Fitting an antibody to a halobacterial output domain

A surface that mixes acidic side chains with small nonpolar patches poses a double problem. A binder must cover the nonpolar atoms while replacing the hydrogen bonds to water that nearby polar groups give up. An antibody Fv faced this problem on a halobacterial output domain-containing protein from Halorientalis.

Target sequence: MADESISYALVRKVAAEKEVDPAALTPLHDVIDPDALESMFDDTGGSVLRNGHVSFDYEGFTVEIDHERSVSLRANHDDG

Starting antibody: VH: EVTLKESGPALVKPTQTLTLTCTFSGFSLSTNNIAVGWIRQPPGKALEWLANINHNGRKRYNPSLKNRLTISKDTSKNQVVLTMTNMDPVDTATYYCARRDSTAFDVWGQGTMVTVSS VL: DIQMTQSPSSLSASVGDRVTITCLASEDVLNALAWYQQKPGKAPKLLIYAASTLQSGVPSRFSGSGSGTDYTLTISSLQPEDFATYYCQQTFMTPLTFGGGTKVEIK

In silico complex, binder last:
Amino acid sequence: MADESISYALVRKVAAEKEVDPAALTPLHDVIDPDALESMFDDTGGSVLRNGHVSFDYEGFTVEIDHERSVSLRANHDDG
Amino acid sequence: EVTLKESGPALVKPTQTLTLTCTFSGFSLSTNNIAVGWIRQPPGKALEWLANINHNGRKRYNPSLKNRLTISKDTSKNQVVLTMTNMDPVDTATYYCARRDSTAFDVWGQGTMVTVSS
Amino acid sequence: DIQMTQSPSSLSASVGDRVTITCLASEDVLNALAWYQQKPGKAPKLLIYAASTLQSGVPSRFSGSGSGTDYTLTISSLQPEDFATYYCQQTFMTPLTFGGGTKVEIK
Repeated sequence: MADESISYALVRKVAAEKEVDPAALTPLHDVIDPDALESMFDDTGGSVLRNGHVSFDYEGFTVEIDHERSVSLRANHDDG
Repeated sequence: EVTLKESGPALVKPTQTLTLTCTFSGFSLSTNNIAVGWIRQPPGKALEWLANINHNGRKRYNPSLKNRLTISKDTSKNQVVLTMTNMDPVDTATYYCARRDSTAFDVWGQGTMVTVSS
Repeated sequence: DIQMTQSPSSLSASVGDRVTITCLASEDVLNALAWYQQKPGKAPKLLIYAASTLQSGVPSRFSGSGSGTDYTLTISSLQPEDFATYYCQQTFMTPLTFGGGTKVEIK
């Protein structure tokens, strides 16, 4: 049973990592199309993604979502 | 002072294309987390969000109207333009443009009434 | 799409009354919720954003509360200028849906 969408999991994880209210974040829909993101992992958790993952920048993190709907955050380091 | 103002025709015939222009001042659409959106309100009815365009030029549309709407911006003129095709009498409404600052539409234009009839 | 249900659709109140308007979302909106006031013939005016944060210049008699799917706008002591229609809007996910509105009328 998948009660939580990838969009919810993603936003909650970022908010928790930054220790802020989710409503304080940049709206996810400004960064990526949440419906397109969800459709990549609809019915079977990656039926259209065989071995891929989705990666994009959000709120100072590189967000990575694998074919099993696992959300990982890597802080963007500005070595500059 | 931040202001937005809608301009366009007051009367449109069914099947015609509506073009509305939002002219704004007091802010730049290039600022992070700023967007301009269009919202309409049929007489006596609730507000309906139509579309947004953000500082990066990313566009989002109400899916119920997606095939009919086009939003664009001209940053040099401080303008955002909405085009809506195949107008129908049910599209009669007041059309607003508004600035979205991060999380909410904090400044609105006065609105322009568009009537769609033969 | 996230549905927003406001209640009541209208209410009658007197100056000085405490007024409570509720907004129910069909899904959690993670506090990305705004409240607007609209007077006849005028554009909406933002009152509350992020569920509970008062917009600059809005009188402190307005407050927002709630979380998850249940949100409330409260006017602690209704003033003559507060007779208007109030709308909630979720701003978490497109389409950015509004509630159906609550008309606050003089009793």

All structures and outcomes were computed and scored by a predictive model, not measured in the laboratory. The prefixes H: and L: mark the antibody's heavy and light chains, target residues carry no prefix, and numbering runs sequentially along each chain. Each variant was built on and compared with the parent sequence, meaning the best design up to that point.

The first variant changed L:aspartate 28 to asparagine, L:threonine 91 to serine and L:phenylalanine 92 to serine. L:Asp28 had contacted Tyr8 and formed a salt bridge with Arg12, L:Thr91 had grazed His29, and L:Phe92 had rested against Tyr8 and Val11. The variant was predicted to bind more weakly and was dropped. It could not be placed reliably on the target, but losing both a charge and an aromatic ring was a plausible cause.

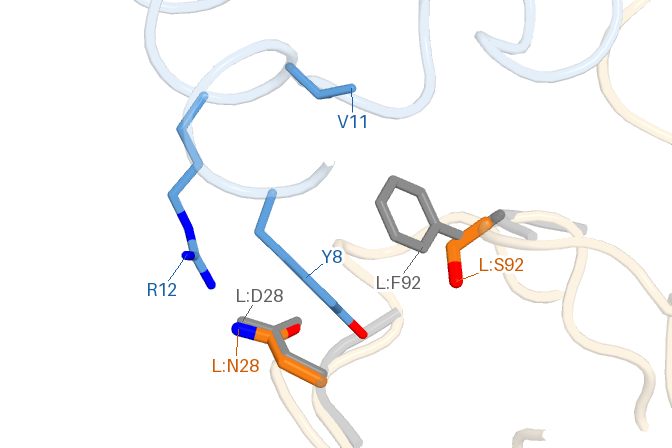
L:Phe92 to serine and L:Asp28 to asparagine are overlaid on the parent pose, with old side chains gray, new ones orange and target Tyr8, Val11 and Arg12 blue. Only one of the repeated predictions is pictured each time, with dashes for its possible hydrogen bonds; the text counts only contacts that most of the models share.

Next came H:arginine 60 to lysine and L:leucine 30 to asparagine. The arginine had hydrogen-bonded to the backbone of His29 and Ile32 and lain against Asp33, while the leucine had covered Tyr8, Val11 and Pro22. The pair was expected to hurt. Lysine may have been unable to span both backbone sites, and asparagine probably suited the nonpolar patch poorly.

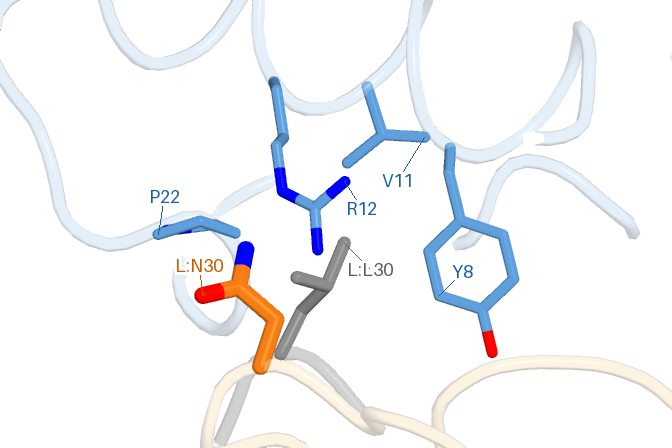
L:Leu30 to asparagine is overlaid on the parent pose beside target Tyr8, Val11, Arg12 and Pro22.

Another variant combined L:alanine 32 to valine, L:serine 52 to aspartate and L:methionine 93 to lysine. The alanine had brushed Ala23, the methionine had brushed Ser7 and His29, and the serine had no consistent partner. Predicted binding was about the same, so the parent sequence stayed. The antibody adopted a different pose, with L:Lys93 against Asp30 and Val31, L:Val32 just reaching Ala36 and Met40, and L:Asp52 grazing Arg50. This rearrangement obscured what each change would do in the original pose.

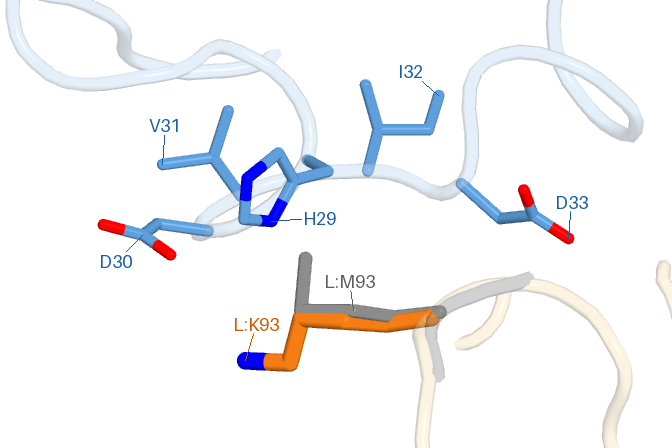
L:Met93 to lysine appears near target Asp30 and Val31, with the parent antibody laid onto the new pose.

H:arginine 100 to histidine was then paired with L:alanine 50 to valine. The arginine had formed a salt bridge with Asp30, and the alanine had lightly touched Ala23. This variant was inferior by the score. Histidine, being shorter and mostly uncharged, probably could not maintain the bridge, although the valine may also have contributed.

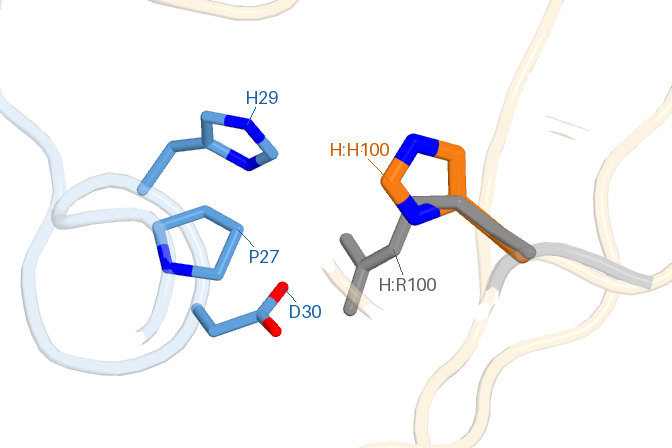
H:Arg100 to histidine is overlaid on the parent pose near target Pro27, His29 and Asp30.

The fifth variant changed H:asparagine 33 to glutamine, H:arginine 58 to lysine and L:aspartate 28 to leucine. The old residues had bonded, respectively, to Thr26, the backbone of Val31, and both Tyr8 and Arg12. It was predicted to bind worse. Leucine could not pair with the charge of Arg12, and the two conservative changes may have moved hydrogen-bonding groups out of position.

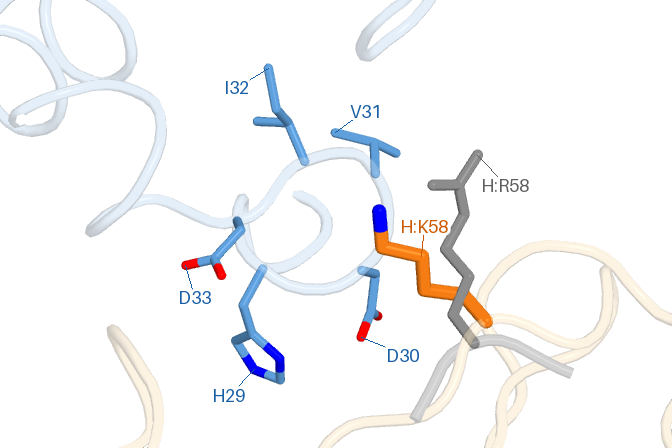
H:Arg58 to lysine is shown beside the target stretch from His29 to Asp33.

The following set comprised H:asparagine 54 to leucine, L:leucine 30 to valine and L:asparagine 31 to aspartate. H:Asn54 had hydrogen-bonded to the backbone of Asp30, L:Leu30 had covered the Tyr8 patch, and L:Asn31 had hydrogen-bonded to Asp21. Together the changes were expected to hurt. Likely costs included a lost hydrogen bond, a shorter nonpolar reach and repulsion between the new aspartate and Asp21.

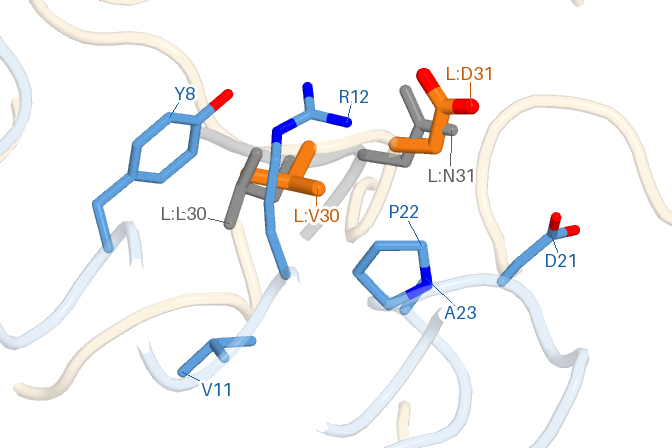
L:Leu30 to valine and L:Asn31 to aspartate are shown with target Tyr8, Val11, Asp21 and Pro22.

H:asparagine 54 to histidine was tested with H:arginine 60 to lysine and L:phenylalanine 92 to leucine. The two heavy-chain residues had held the target backbone at His29, Asp30 and Ile32, and the phenylalanine had met Tyr8 and Val11. The variant was predicted to bind more weakly, leaving the starting antibody as the parent sequence. No dependable pose emerged, but keeping each residue's broad chemical class apparently did not make up for altering its shape.

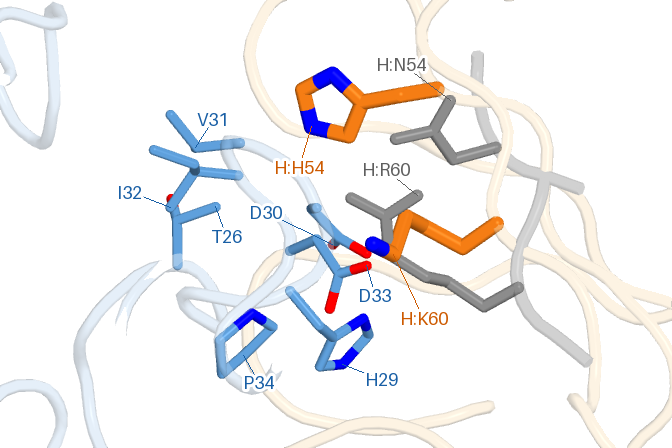
H:Arg60 to lysine and H:Asn54 to histidine are shown with target His29, Asp30, Ile32 and Asp33.

The eighth variant changed H:histidine 55 to tryptophan and H:serine 102 to leucine. The histidine had made no lasting contact, and the serine had only skimmed Pro27. This variant was predicted to bind far more tightly and became the parent sequence. H:Trp55 lay against Thr26 and Asp30, H:Leu102 met Ala24, and H:Asn56 gained a hydrogen bond to the backbone of Asp30. The larger side chains seemed to fill unused space, though their separate contributions were unknown.

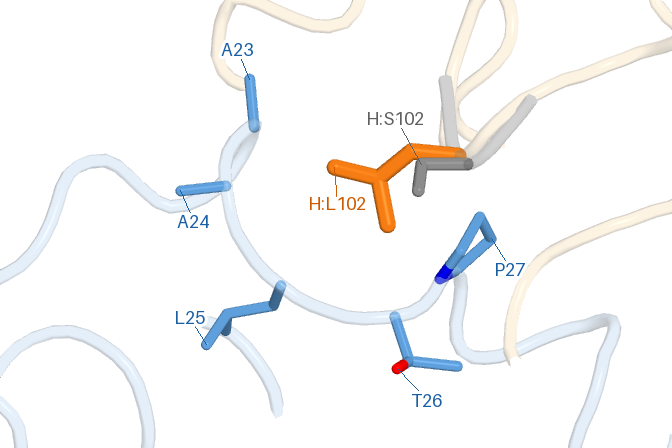
H:Ser102 to leucine is shown beside the target stretch from Ala23 to Pro27.

On this background, L:asparagine 31 to leucine accompanied L:phenylalanine 92 to histidine. The asparagine had bonded to Asp21, and the ring had leaned on Tyr8 and Val11. The variant was predicted to bind far worse. Polarity was probably mismatched twice, with a hydrocarbon facing a carboxylate and a polar ring facing a nonpolar patch.

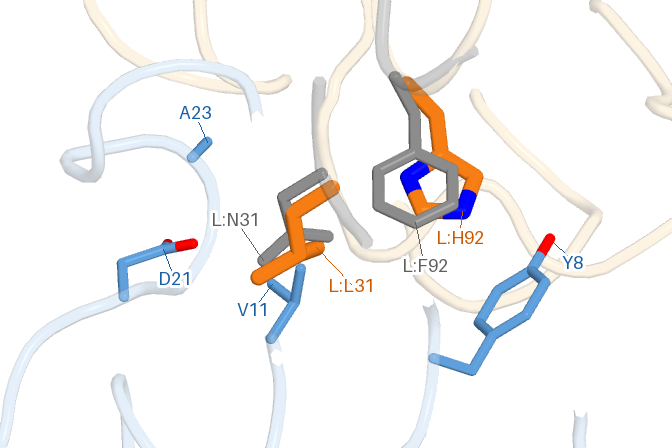
L:Phe92 to histidine and L:Asn31 to leucine are overlaid on the parent pose near target Tyr8, Val11 and Asp21.

The next variant carried H:arginine 100 to tyrosine, H:threonine 103 to valine and L:threonine 94 to tyrosine. H:Arg100 had paired with Asp30, H:Thr103 had grazed Ala23 and Pro27, and L:Thr94 had sat against His29. It was greatly inferior by the score. As with histidine at H:100, loss of the salt bridge was a likely cost, and a bulky ring beside His29 may have added crowding.

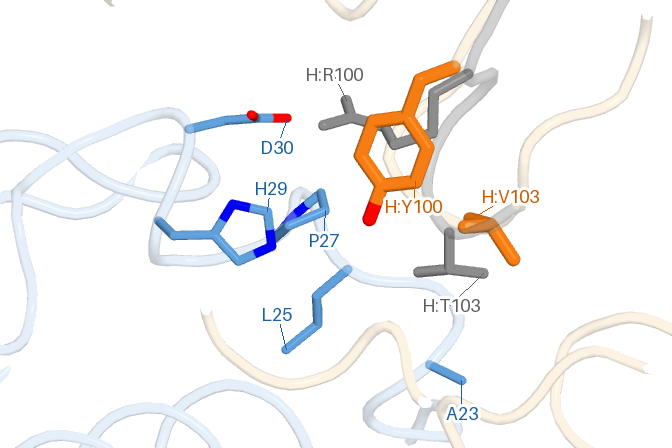
H:Thr103 to valine and H:Arg100 to tyrosine are overlaid on the parent pose near target Ala23, Pro27 and Asp30.

A single change, L:phenylalanine 92 to tyrosine, added a hydroxyl to the ring that had contacted Tyr8 and Val11. The variant was predicted to bind much more weakly. No trustworthy pose showed why, but a snug nonpolar site would explain it. Such a site would have no room or partner for the hydroxyl, and would also be poorly filled by serine, leucine or histidine.

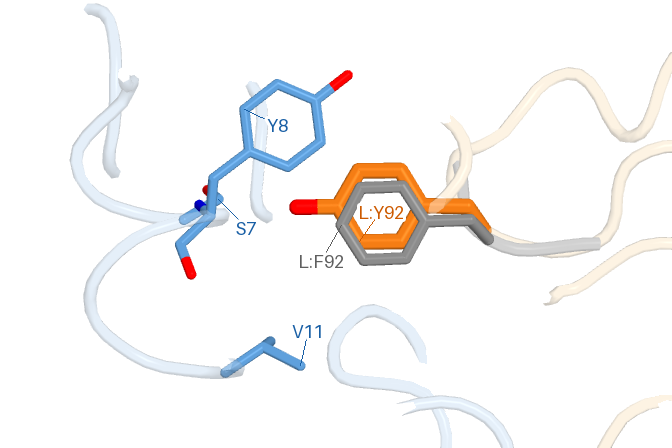
L:Phe92 to tyrosine is shown with target Ser7, Tyr8 and Val11.

H:asparagine 54 to arginine was then combined with H:asparagine 56 to tyrosine. Both asparagines had hydrogen-bonded to the backbone of Asp30, and H:Asn54 had also engaged its side chain. The changes were expected to hurt severely. Positive charge near an acid was evidently not enough. Since leucine and histidine at H:54 had also appeared in poorer variants, the site may have required a compact amide.

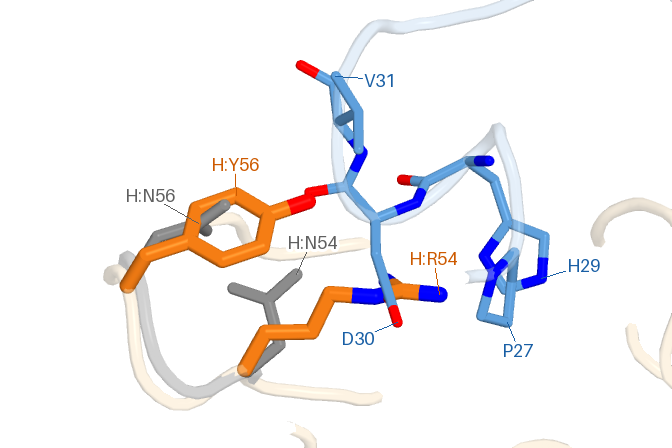
H:Asn54 to arginine and H:Asn56 to tyrosine are overlaid on the parent pose near target His29, Asp30 and Val31.

The thirteenth variant changed H:asparagine 33 to histidine, H:tryptophan 55 to tyrosine and H:arginine 58 to isoleucine. The asparagine had bonded to Thr26, the tryptophan had covered Thr26 and Asp30, and the arginine had lain along Asp30 and Val31, bonding to the latter's backbone. The variant was predicted to bind better and became the parent sequence. H:His33 kept the Thr26 hydrogen bond and added packing there, H:Tyr55 stayed against Asp30, and H:Ile58 made only glancing contact from His29 to Val31. Meanwhile H:Asn56 lost its backbone bond and H:Leu102 its packing on Ala24, so the contacts did not readily explain the gain.

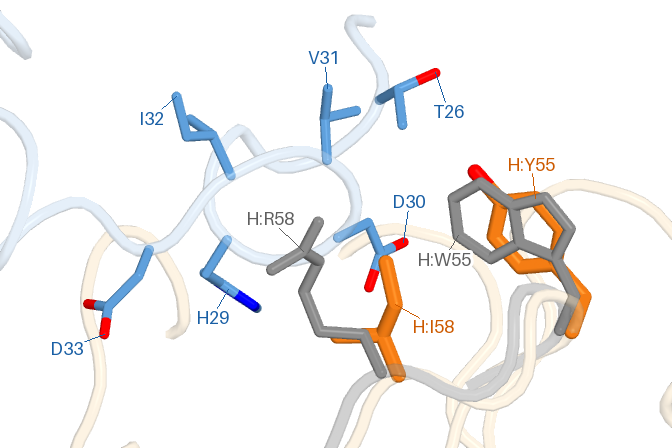
H:Arg58 to isoleucine and H:Trp55 to tyrosine are shown with target Thr26, His29, Asp30 and Val31.

L:alanine 32 to valine was next tested alone, at a position that had only brushed Ala23. The variant was superior by the score and was carried forward. The valine settled against Ala23 and H:Leu102 regained Ala24, although L:Leu30 lost a contact with Arg12. Two extra methyl groups probably closed a small gap. The same change had brought no net gain earlier, when it came with two others, on another parent sequence and in a different pose.

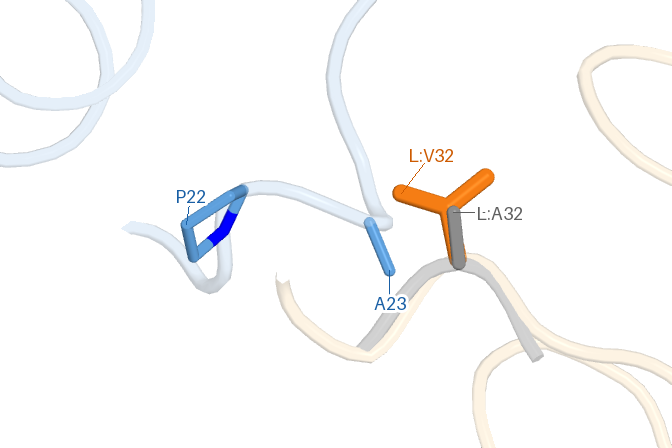
L:Ala32 to valine is shown with target Pro22 and Ala23.

Another variant joined H:leucine 102 to tyrosine, L:asparagine 31 to lysine and L:phenylalanine 92 to valine. The leucine had touched Ala24, the asparagine Asp21, and the phenylalanine Tyr8 and Val11. It was predicted to bind far more weakly and was set aside. H:Tyr102 covered Ala24 and Leu25, and new packing appeared elsewhere on Tyr8, Pro22 and Pro27. However, L:Lys31 merely grazed Ala23, L:Val92 scarcely reached Tyr8 and His29, and H:His33 let go of Thr26. The added contacts apparently could not repay the lost hydrogen bonds and aromatic packing.

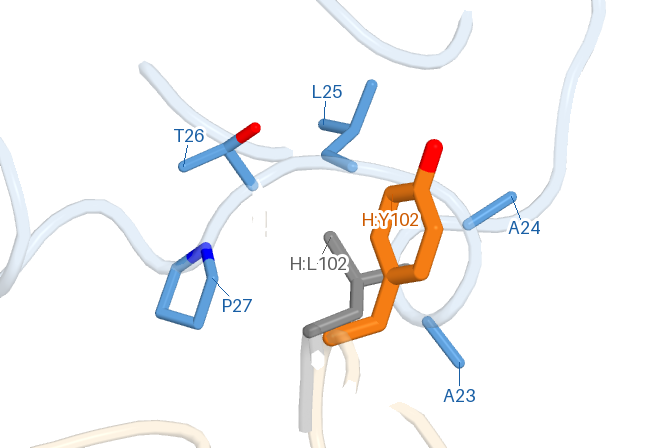
H:Leu102 to tyrosine is shown beside the target stretch from Ala23 to Pro27.

The best design overall was the fourteenth variant, which differed from the start by carrying H:His33, H:Tyr55, H:Ile58, H:Leu102 and L:Val32. It was predicted to bind far better than the starting antibody, with moderate confidence in the modelled interface.

Final antibody: VH: EVTLKESGPALVKPTQTLTLTCTFSGFSLSTNHIAVGWIRQPPGKALEWLANINYNGIKRYNPSLKNRLTISKDTSKNQVVLTMTNMDPVDTATYYCARRDLTAFDVWGQGTMVTVSS VL: DIQMTQSPSSLSASVGDRVTITCLASEDVLNVLAWYQQKPGKAPKLLIYAASTLQSGVPSRFSGSGSGTDYTLTISSLQPEDFATYYCQQTFMTPLTFGGGTKVEIK

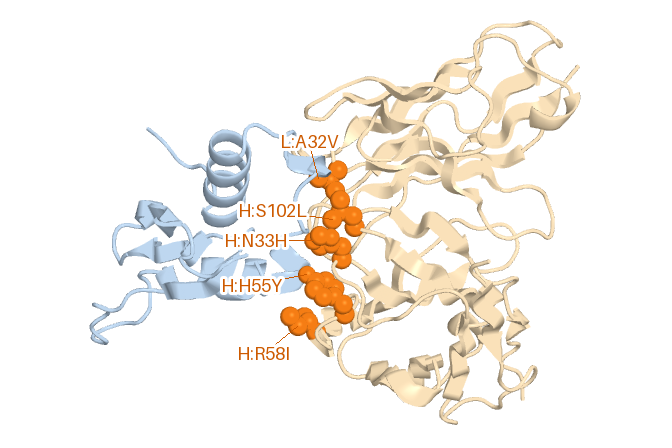
The final complex is shown with the target pale blue, the antibody pale orange and the side chains that differ from the start as orange spheres.

Taken together, the predictions favored closely fitted nonpolar side chains on the target's nonpolar patches: L:Phe92 and L:Leu30 on Tyr8 and Val11, L:Val32 on Ala23, H:Leu102 on Ala24 and H:Ile58 on Val31. Around Asp30 they favored the charge of H:Arg100, the small amide of H:Asn54 and a large aromatic ring at H:55. Further polar anchors came from H:Arg60 on the backbone of His29 and Ile32, H:His33 on Thr26, L:Asn31 on Asp21 and L:Asp28 on Arg12, while L:Thr91, L:Thr94 and L:Leu96 met His29.

The predictions argued against replacing L:Phe92, even with tyrosine, and against removing either salt bridge, shortening L:Leu30 or making it polar, or exchanging H:Asn54, H:Arg60 or L:Asn31. Only the preferences for phenylalanine over tyrosine at L:92 and valine over alanine at L:32 rested on single changes, and the rest were inferred from combinations. The favored course was to keep these anchors and add packing where a side chain fell just short of the target.